The starting design was a nanobody against the bacterial glutaredoxin-like protein NrdH.

Target: MTAINIKSARVVIYTTLRCPHCQHLKRWLKRNKVPFLDFNVGKPGKMQKQFFEIGGQTVPLIVIGSNKFVGFNPNQLKKVLQREGLL

Starting nanobody: QVKLQQSGGGLVQPGGSLRLSCAASESLSSAIGAGWYRQAPGNQRELVATIERDGTLDYADSVKGRFTISRDNAKNTVYLQMNNLEPGDTAVYYCNLQRILRSGQVRFYWGQGTQVTVSS

Predicted complex (target, then binder):
């Protein structure tokens, strides 16, 4: 797992604007009061380059500590967040 | 799994024209956006042009007025018409496709690259 620069949030997500699964993920995190950083990777730039460098191909991509998860699975995400003390 | 096959390109004199093609192995109807990027040796990959599903276009300032992106949905192909080429346009050109999957996730696909060389 590539190191991620996480300042105040322990959850980082990579998303695009026209991504239904990304929208569901953000709504779920907000509803559960989980802080997160949202890196938009829909167009070229620093965040898209970083996304591809860590092996990203599909959004949403969720990074929590050293773990990466592709897609939004609420049951799995809840378990990981509880284990990490974030939920 | 979508495959992107690029064609066109080659060696051209300054002031010349080339047309790049990027054929998708599946329908473009699920694509939310397509684009062309380029990378010269020693440089980062940069945006050249994009076309969204709704037809919205965007171009890098360096190519405005000279390059035109278009798509032909019947042929599942995205094009880049490059006119009035300059030595600074020399690069490997990559097409890109962003596709919404049935899950609601969005996946990025890249073509294999096409060399464009503008000799001074």
């Amino acid at each position: 797992m590539t190191a991620i620069n996480i300042k105040s949030a322990r959850v980082v997500i990579y998303t695009t604007l026209r991504c239904p699964h990304c929208q569901h993920l953000k709504r779920w995190l907000k509803r559960n009061k989980v802080p997160f950083l949202d890196f938009n990777v829909g167009k070229p730039g620093k965040m898209q380059k970083q996304f591809f460098e860590i092996g990203g191909q599909t959004v949403p991509l969720i990074v929590i500590g050293s773990n990466k998860f592709v897609g939004f699975n609420p049951n799995q995400l809840k378990k990981v967040l509880q284990r990490e003390g974030l939920l | 799994q979508v495959k992107l096959q690029q064609s066109g390109g080659g060696l051209v004199q300054p002031g010349g024209s080339l047309r790049l093609s990027c054929a998708a192995s599946e329908s473009l109807s699920s694509a939310i956006g397509a684009g062309w990027y380029r990378q010269a040796p020693g440089n980062q990959r940069e945006l050249v042009a994009t076309i969204e599903r709704d037809g919205t276009l965007d171009y890098a300032d360096s190519v405005k007025g000279r390059f035109t992106i278009s798509r032909d949905n019947a042929k599942n192909t995205v094009y880049l018409q490059m006119n009035n080429l300059e030595p600074g346009d020399t690069a490997v050109y990559y097409c890109n496709l962003q596709r919404i999957l049935r899950s609601g996730q969005v996946r990025f696909y890249w073509g294999q690259g096409t060399q464009v060389t503008v000799s001074s």

Numbering is sequential along each chain, with no antibody scheme. All structures and binding outcomes here were computed, and none was measured.

The binder's CDR3 lay across the target: G104, V106 and F108 made backbone hydrogen bonds to target H21, V59 and Q57, respectively. Binder Q105 rested against target H21, T58 and G71, and F108 against target T16, V41, F51 and F52. Binder Q98 hydrogen-bonded to the target's G42 backbone, and R107 to its Q57. Elsewhere, binder I32 met target R18, while framework residues reached target P44 and F52.

Each variant was compared with the template, the best design up to that point.

## Variant 1: V106→F

Following V106→F, the binder was predicted to bind more weakly. The phenylalanine kept valine's contacts with target C19 and V59 and added T16, but binder Q98 lost its hydrogen bond to target G42. The ring may have been too bulky.

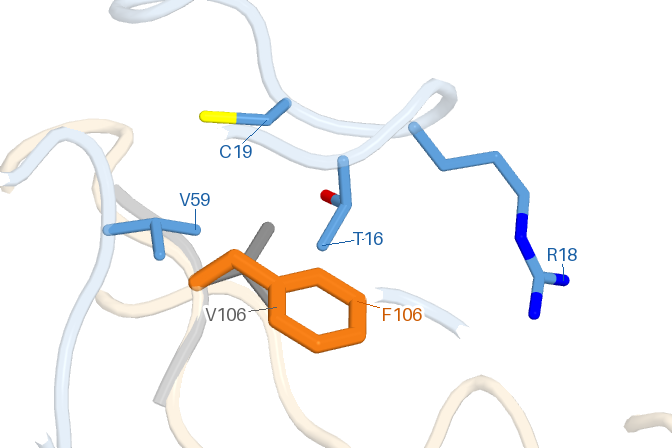
V106→F near target T16, C19 and V59, with the old side chain gray, the new one orange and target residues blue. Dashes in these pictures mark polar contacts in a single prediction; the text counts only contacts that most of the models share.

## Variant 2: Q98→R, S103→A

The computed verdict on Q98→R with S103→A was an impaired binder. A103 gained a backbone hydrogen bond to target H21, but R98 gave up glutamine's bond to target G42 and found no stable partner, a plausible cost.

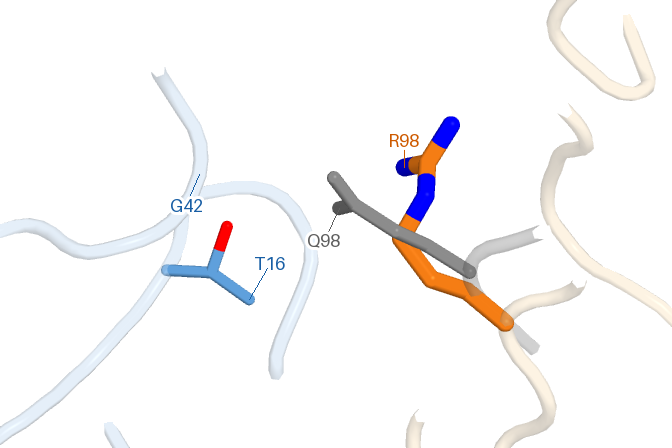
Q98→R with target T16 and G42.

## Variant 3: D58→T, Q105→M

The short version for D58→T plus Q105→M: likely better binding, by prediction. Methionine kept glutamine's contacts and also reached target V59 and P60, suggesting that a flexible, nonpolar chain suited this patch. Binder position 58, in CDR2, went from grazing target K43 to no lasting contact, and framework Y37 gained a hydrogen bond to target Q48. Neither substitution was tested alone, but both entered the template.

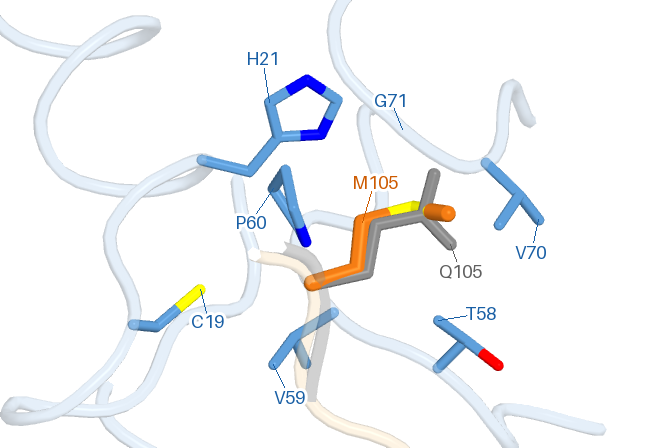
Q105→M among target H21, T58, V59, P60 and G71.

## Variant 4: I32→L, F108→L

Introducing I32→L and F108→L sharply decreased predicted affinity. The complex could not be modelled reliably, so the new contacts are unknown. Leucine may have underfilled the ring's site beside target V41, F51 and F52, though the change next to target R18 could also have mattered.

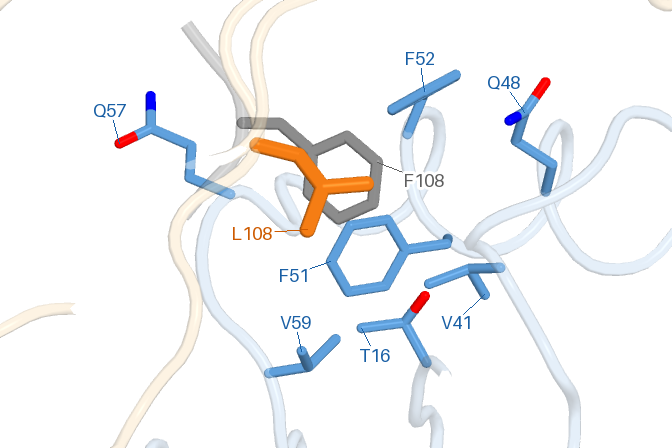
F108→L with target V41, F51, F52 and Q57.

## Variant 5: Q98→R, M105→Q

Following Q98→R and M105→Q, modelled binding was much weaker. R98 only brushed target G42, and Q105 no longer reached target V59 or P60. A salt bridge from binder E52 to target K43 also disappeared. Any of these losses could have contributed.

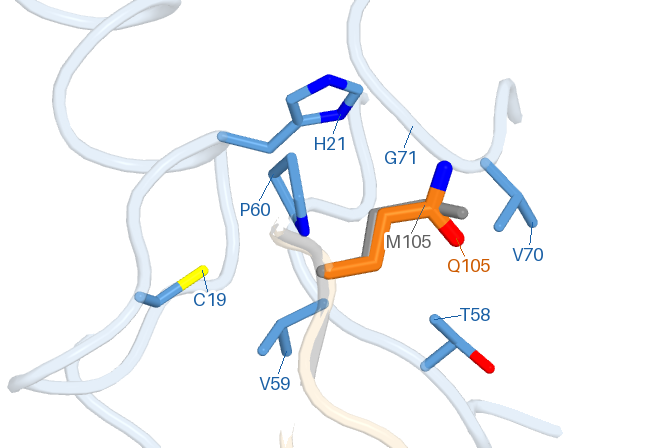
M105→Q with target H21, T58, V59, P60 and G71.

## Variant 6: V106→G, R107→L

For V106→G with R107→L, the predicted verdict was a severely impaired binder. No dependable placement emerged. Glycine removed the side chain that had met target C19 and V59, and leucine could not reproduce arginine's side-chain hydrogen bonding to target Q57.

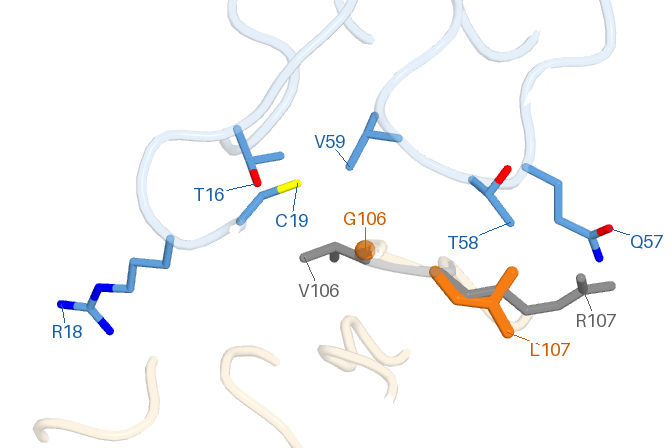
V106→G and R107→L near target C19, Q57 and V59.

## Variant 7: G104→P

The prediction for G104→P, in short: likely much worse binding. Proline retained the backbone hydrogen bond with target H21 and added contact with target P20, so the contacts do not explain the drop. The loop may need a conformation that glycine adopts more easily.

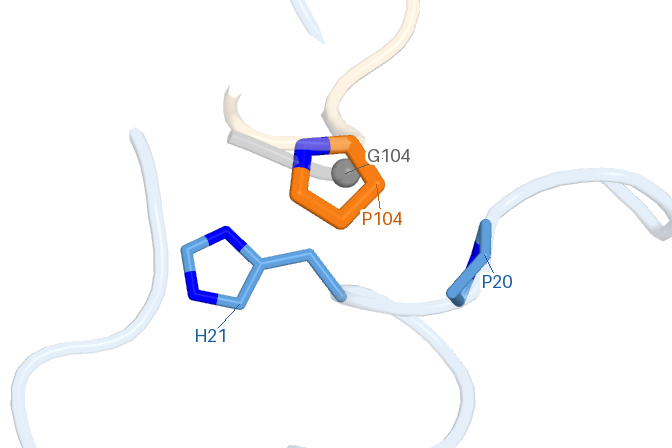
G104→P beside target P20 and H21.

## Variant 8: I100→W, M105→V

Introducing I100→W and M105→V lowered computed affinity. Isoleucine had only skimmed target R18, whereas tryptophan leaned on it and hydrogen-bonded to its backbone. However, binder I32 lost contact with that arginine, and the shorter V105 missed target V59 and G71, perhaps outweighing the gain.

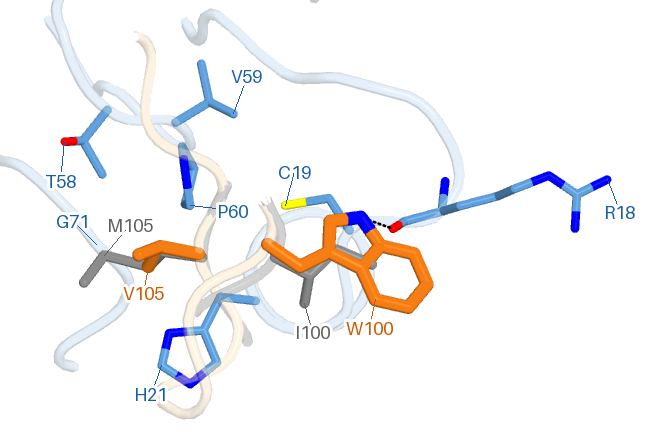
M105→V and I100→W with target R18, H21, V59 and G71.

## Variant 9: G104→D, R107→L

Following G104→D and R107→L, the binder was expected to bind far more weakly. Its position on the target was uncertain. Aspartate put a charged side chain where glycine had approached target H21, while leucine again removed the polar group facing target Q57. Their effects cannot be separated.

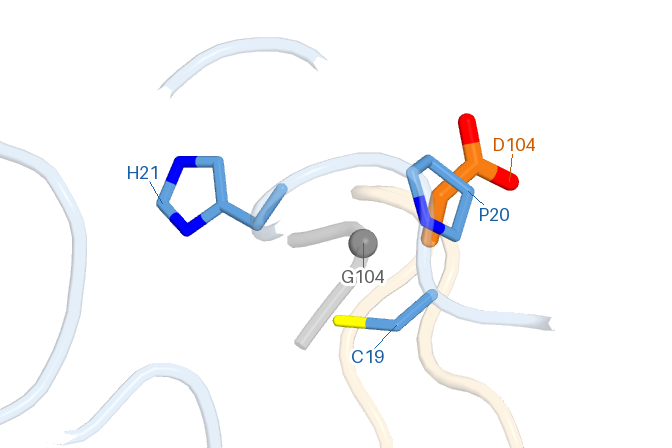
G104→D near target C19, P20 and H21, with the variant laid onto the earlier design's pose.

## Variant 10: M105→T, V106→L

The modelled verdict on M105→T with V106→L was a poorer binder. Leucine preserved valine's contacts with target C19 and V59, but threonine retained only target H21 and T58. Lost reach at position 105 is a reasonable suspect.

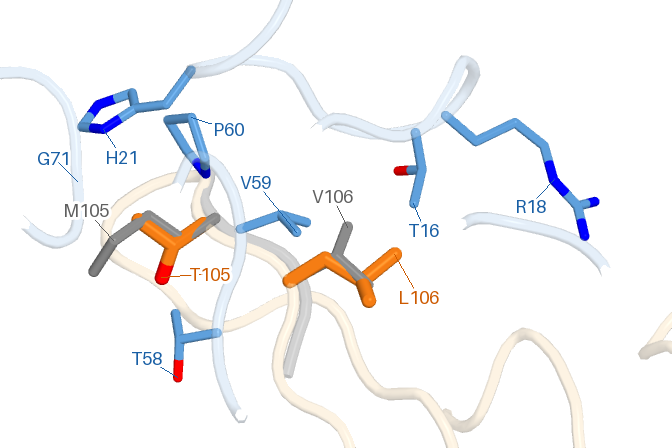
M105→T and V106→L with target H21, T58, V59, P60 and G71.

## Variant 11: I32→E

The short version for I32→E: likely much better binding, as modelled. Isoleucine in CDR1 had offered target R18 only nonpolar contact. Glutamate kept in contact and added a salt bridge, and binder I100 also settled against that arginine. Since this substitution came alone, charge pairing is a well-supported explanation. E32 joined the template.

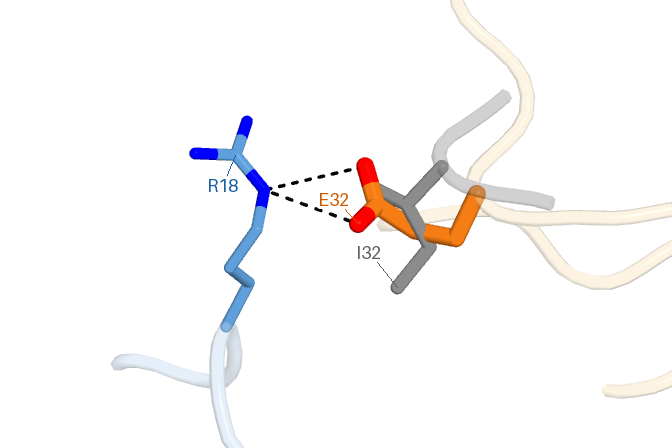
I32→E beside target R18.

## Variant 12: G33→S, T58→I

Introducing G33→S and T58→I into the binder increased its predicted affinity. Position 33 had no consistent target contact before or after. Unlike threonine, binder I58 lay against target P44, a natural nonpolar pairing, as binder T50 lost that contact. Binder Q44 also gained contact with target E53. Isoleucine offers the more visible explanation, but serine could have helped indirectly. Both were carried forward.

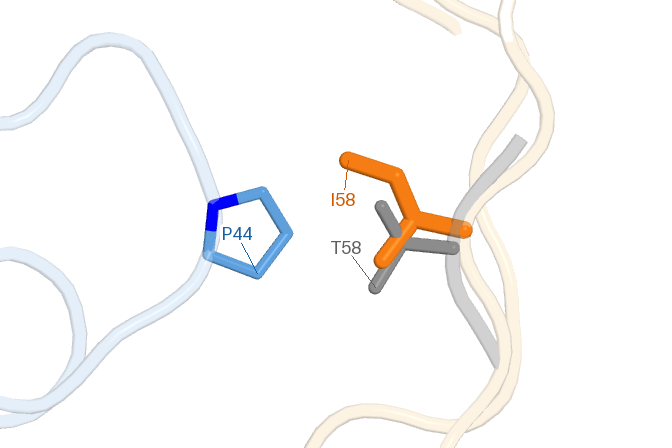
Binder T58→I beside target P44.

## Variant 13: E32→R, R53→K

Following E32→R and R53→K, computed binding was much weaker. R32 touched target T16 and hydrogen-bonded to the backbone of target L17 and G42, but the salt bridge to target R18 was gone. Binder positions 53 and 100 also lost touch with R18. The new bonds apparently could not replace that cluster.

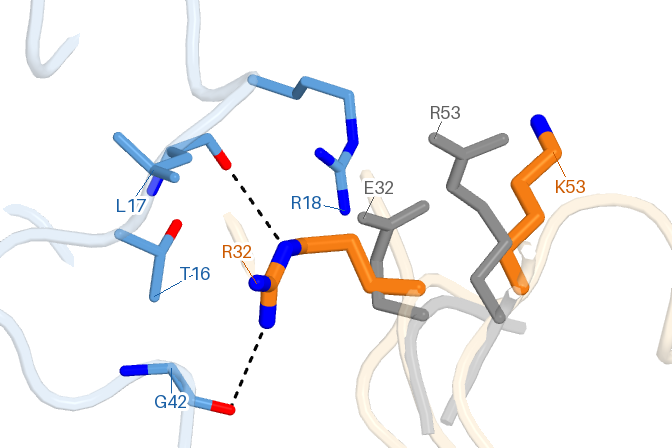
E32→R and R53→K with target T16, L17, R18 and G42.

## Variant 14: R53→K, I58→L

For R53→K with I58→L, the predicted verdict was an impaired binder. Leucine still met target P44. Lysine kept a positive charge near target R18 but lost arginine's close contact with it, possibly leaving repulsion without compensation. Binder Q44 also stopped resting against target E53.

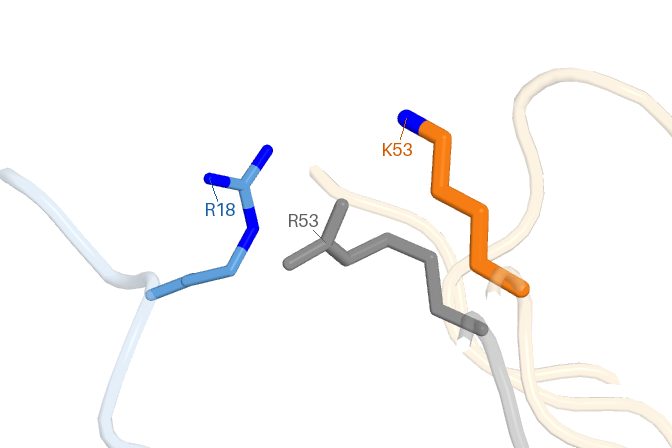
R53→K near target R18.

## Variant 15: R53→P, F108→Y

The computed outlook for R53→P plus F108→Y: likely far worse binding. Tyrosine stayed against target F51 and F52 but traded nonpolar contact with target V41 for a hydrogen bond to its backbone. Proline hardly reached target R18, and binder E32 lost its salt bridge, perhaps through a reshaped CDR2. Either substitution could be responsible.

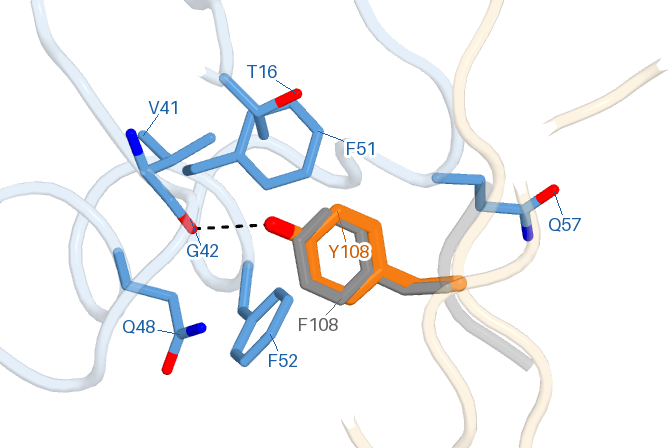
F108→Y with target V41, F51, F52 and Q57.

## Variant 16: E32→W

Introducing E32→W greatly decreased modelled affinity. Tryptophan lost the salt bridge to target R18 and made no sustained contact of its own. Farther away, binder Y37 left target F52 and binder Q44 left target E53, suggesting that the whole nanobody had shifted.

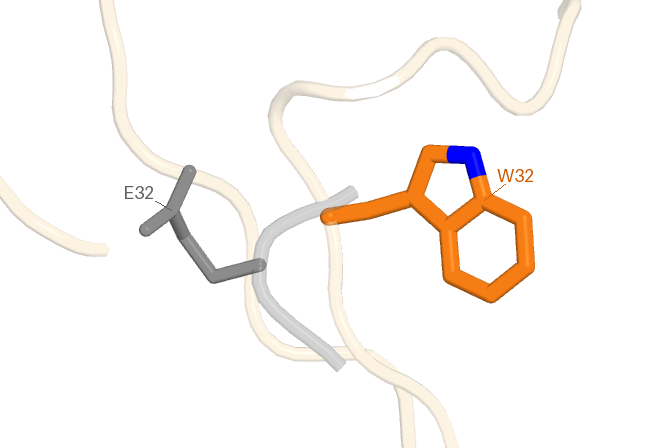
E32→W, with the old binder laid onto the new pose and no target residue close enough to draw.

## Variant 17: I100→Y, F108→L

Following I100→Y and F108→L, the binder was predicted to bind much more weakly. No trustworthy complex was obtained. Isoleucine had rested on target R18, and phenylalanine against target V41, F51 and F52. Both variants containing L108 ended this way, which points to the missing ring without isolating it.

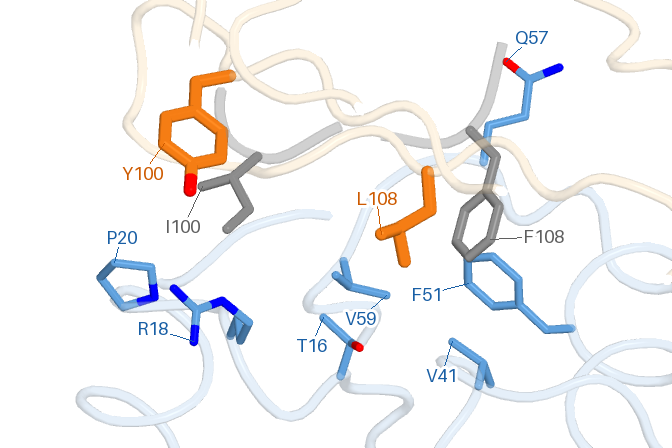
F108→L and I100→Y with target R18, V41, F51 and Q57.

## Variant 18: E32→L, M105→Q

The computed verdict on E32→L with M105→Q was a strongly impaired binder. Leucine touched target R18 but could not pair with its charge, and binder R53 and I100 lost their close contact with it. Glutamine kept target H21 and T58 but gave up V59 and G71. Both losses probably mattered.

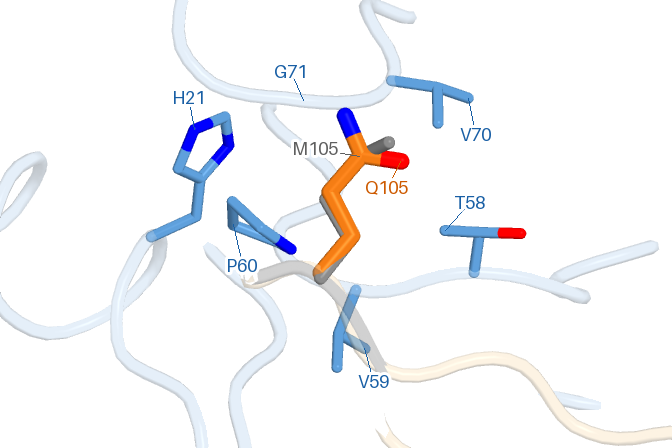
M105→Q with target H21, T58, V59 and G71.

## The overall best and what the target favors

The best design was variant 12, carrying I32→E, G33→S, D58→I and Q105→M relative to the start. It was predicted to bind far better than the starting nanobody, with a confidently modelled interface.

Final nanobody: QVKLQQSGGGLVQPGGSLRLSCAASESLSSAESAGWYRQAPGNQRELVATIERDGTLIYADSVKGRFTISRDNAKNTVYLQMNNLEPGDTAVYYCNLQRILRSGMVRFYWGQGTQVTVSS

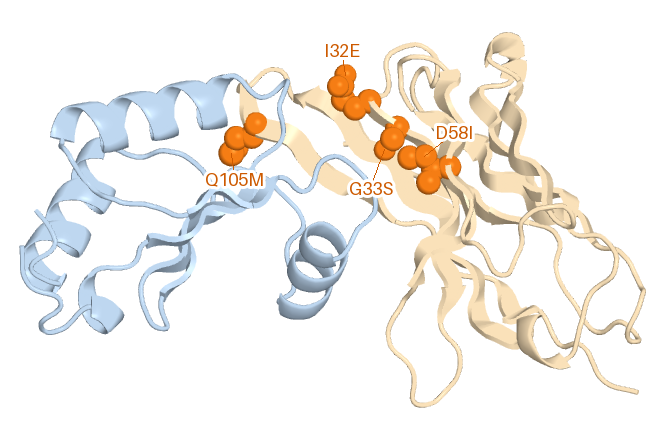
The final complex, with the target pale blue, the binder pale orange and side chains that differ from the start as orange spheres.

The predictions most clearly favor an acidic partner for target R18: glutamate at binder position 32, with I100 and R53 alongside. Despite R53's like charge, no variant replacing it improved on its template.

They also favor a CDR3 whose backbone bonds to target H21, V59 and Q57. Along it, the preferred side chains were glycine at 104, a long nonpolar methionine at 105, a compact valine at 106 against target C19 and V59, and phenylalanine at 108 against target V41, F51 and F52. Binder Q98 and R107 supplied hydrogen bonds to target G42 and Q57, and I58 gave target P44 a nonpolar neighbor. Much of this rests on paired substitutions, so individual contributions remain uncertain.

The predictions argue against losing the negative charge at binder position 32, putting proline at 104 or a large ring at 106, and, more tentatively, shortening 105 or replacing F108. Added contacts were not enough in themselves, as several variants gained some and still had weaker predicted binding.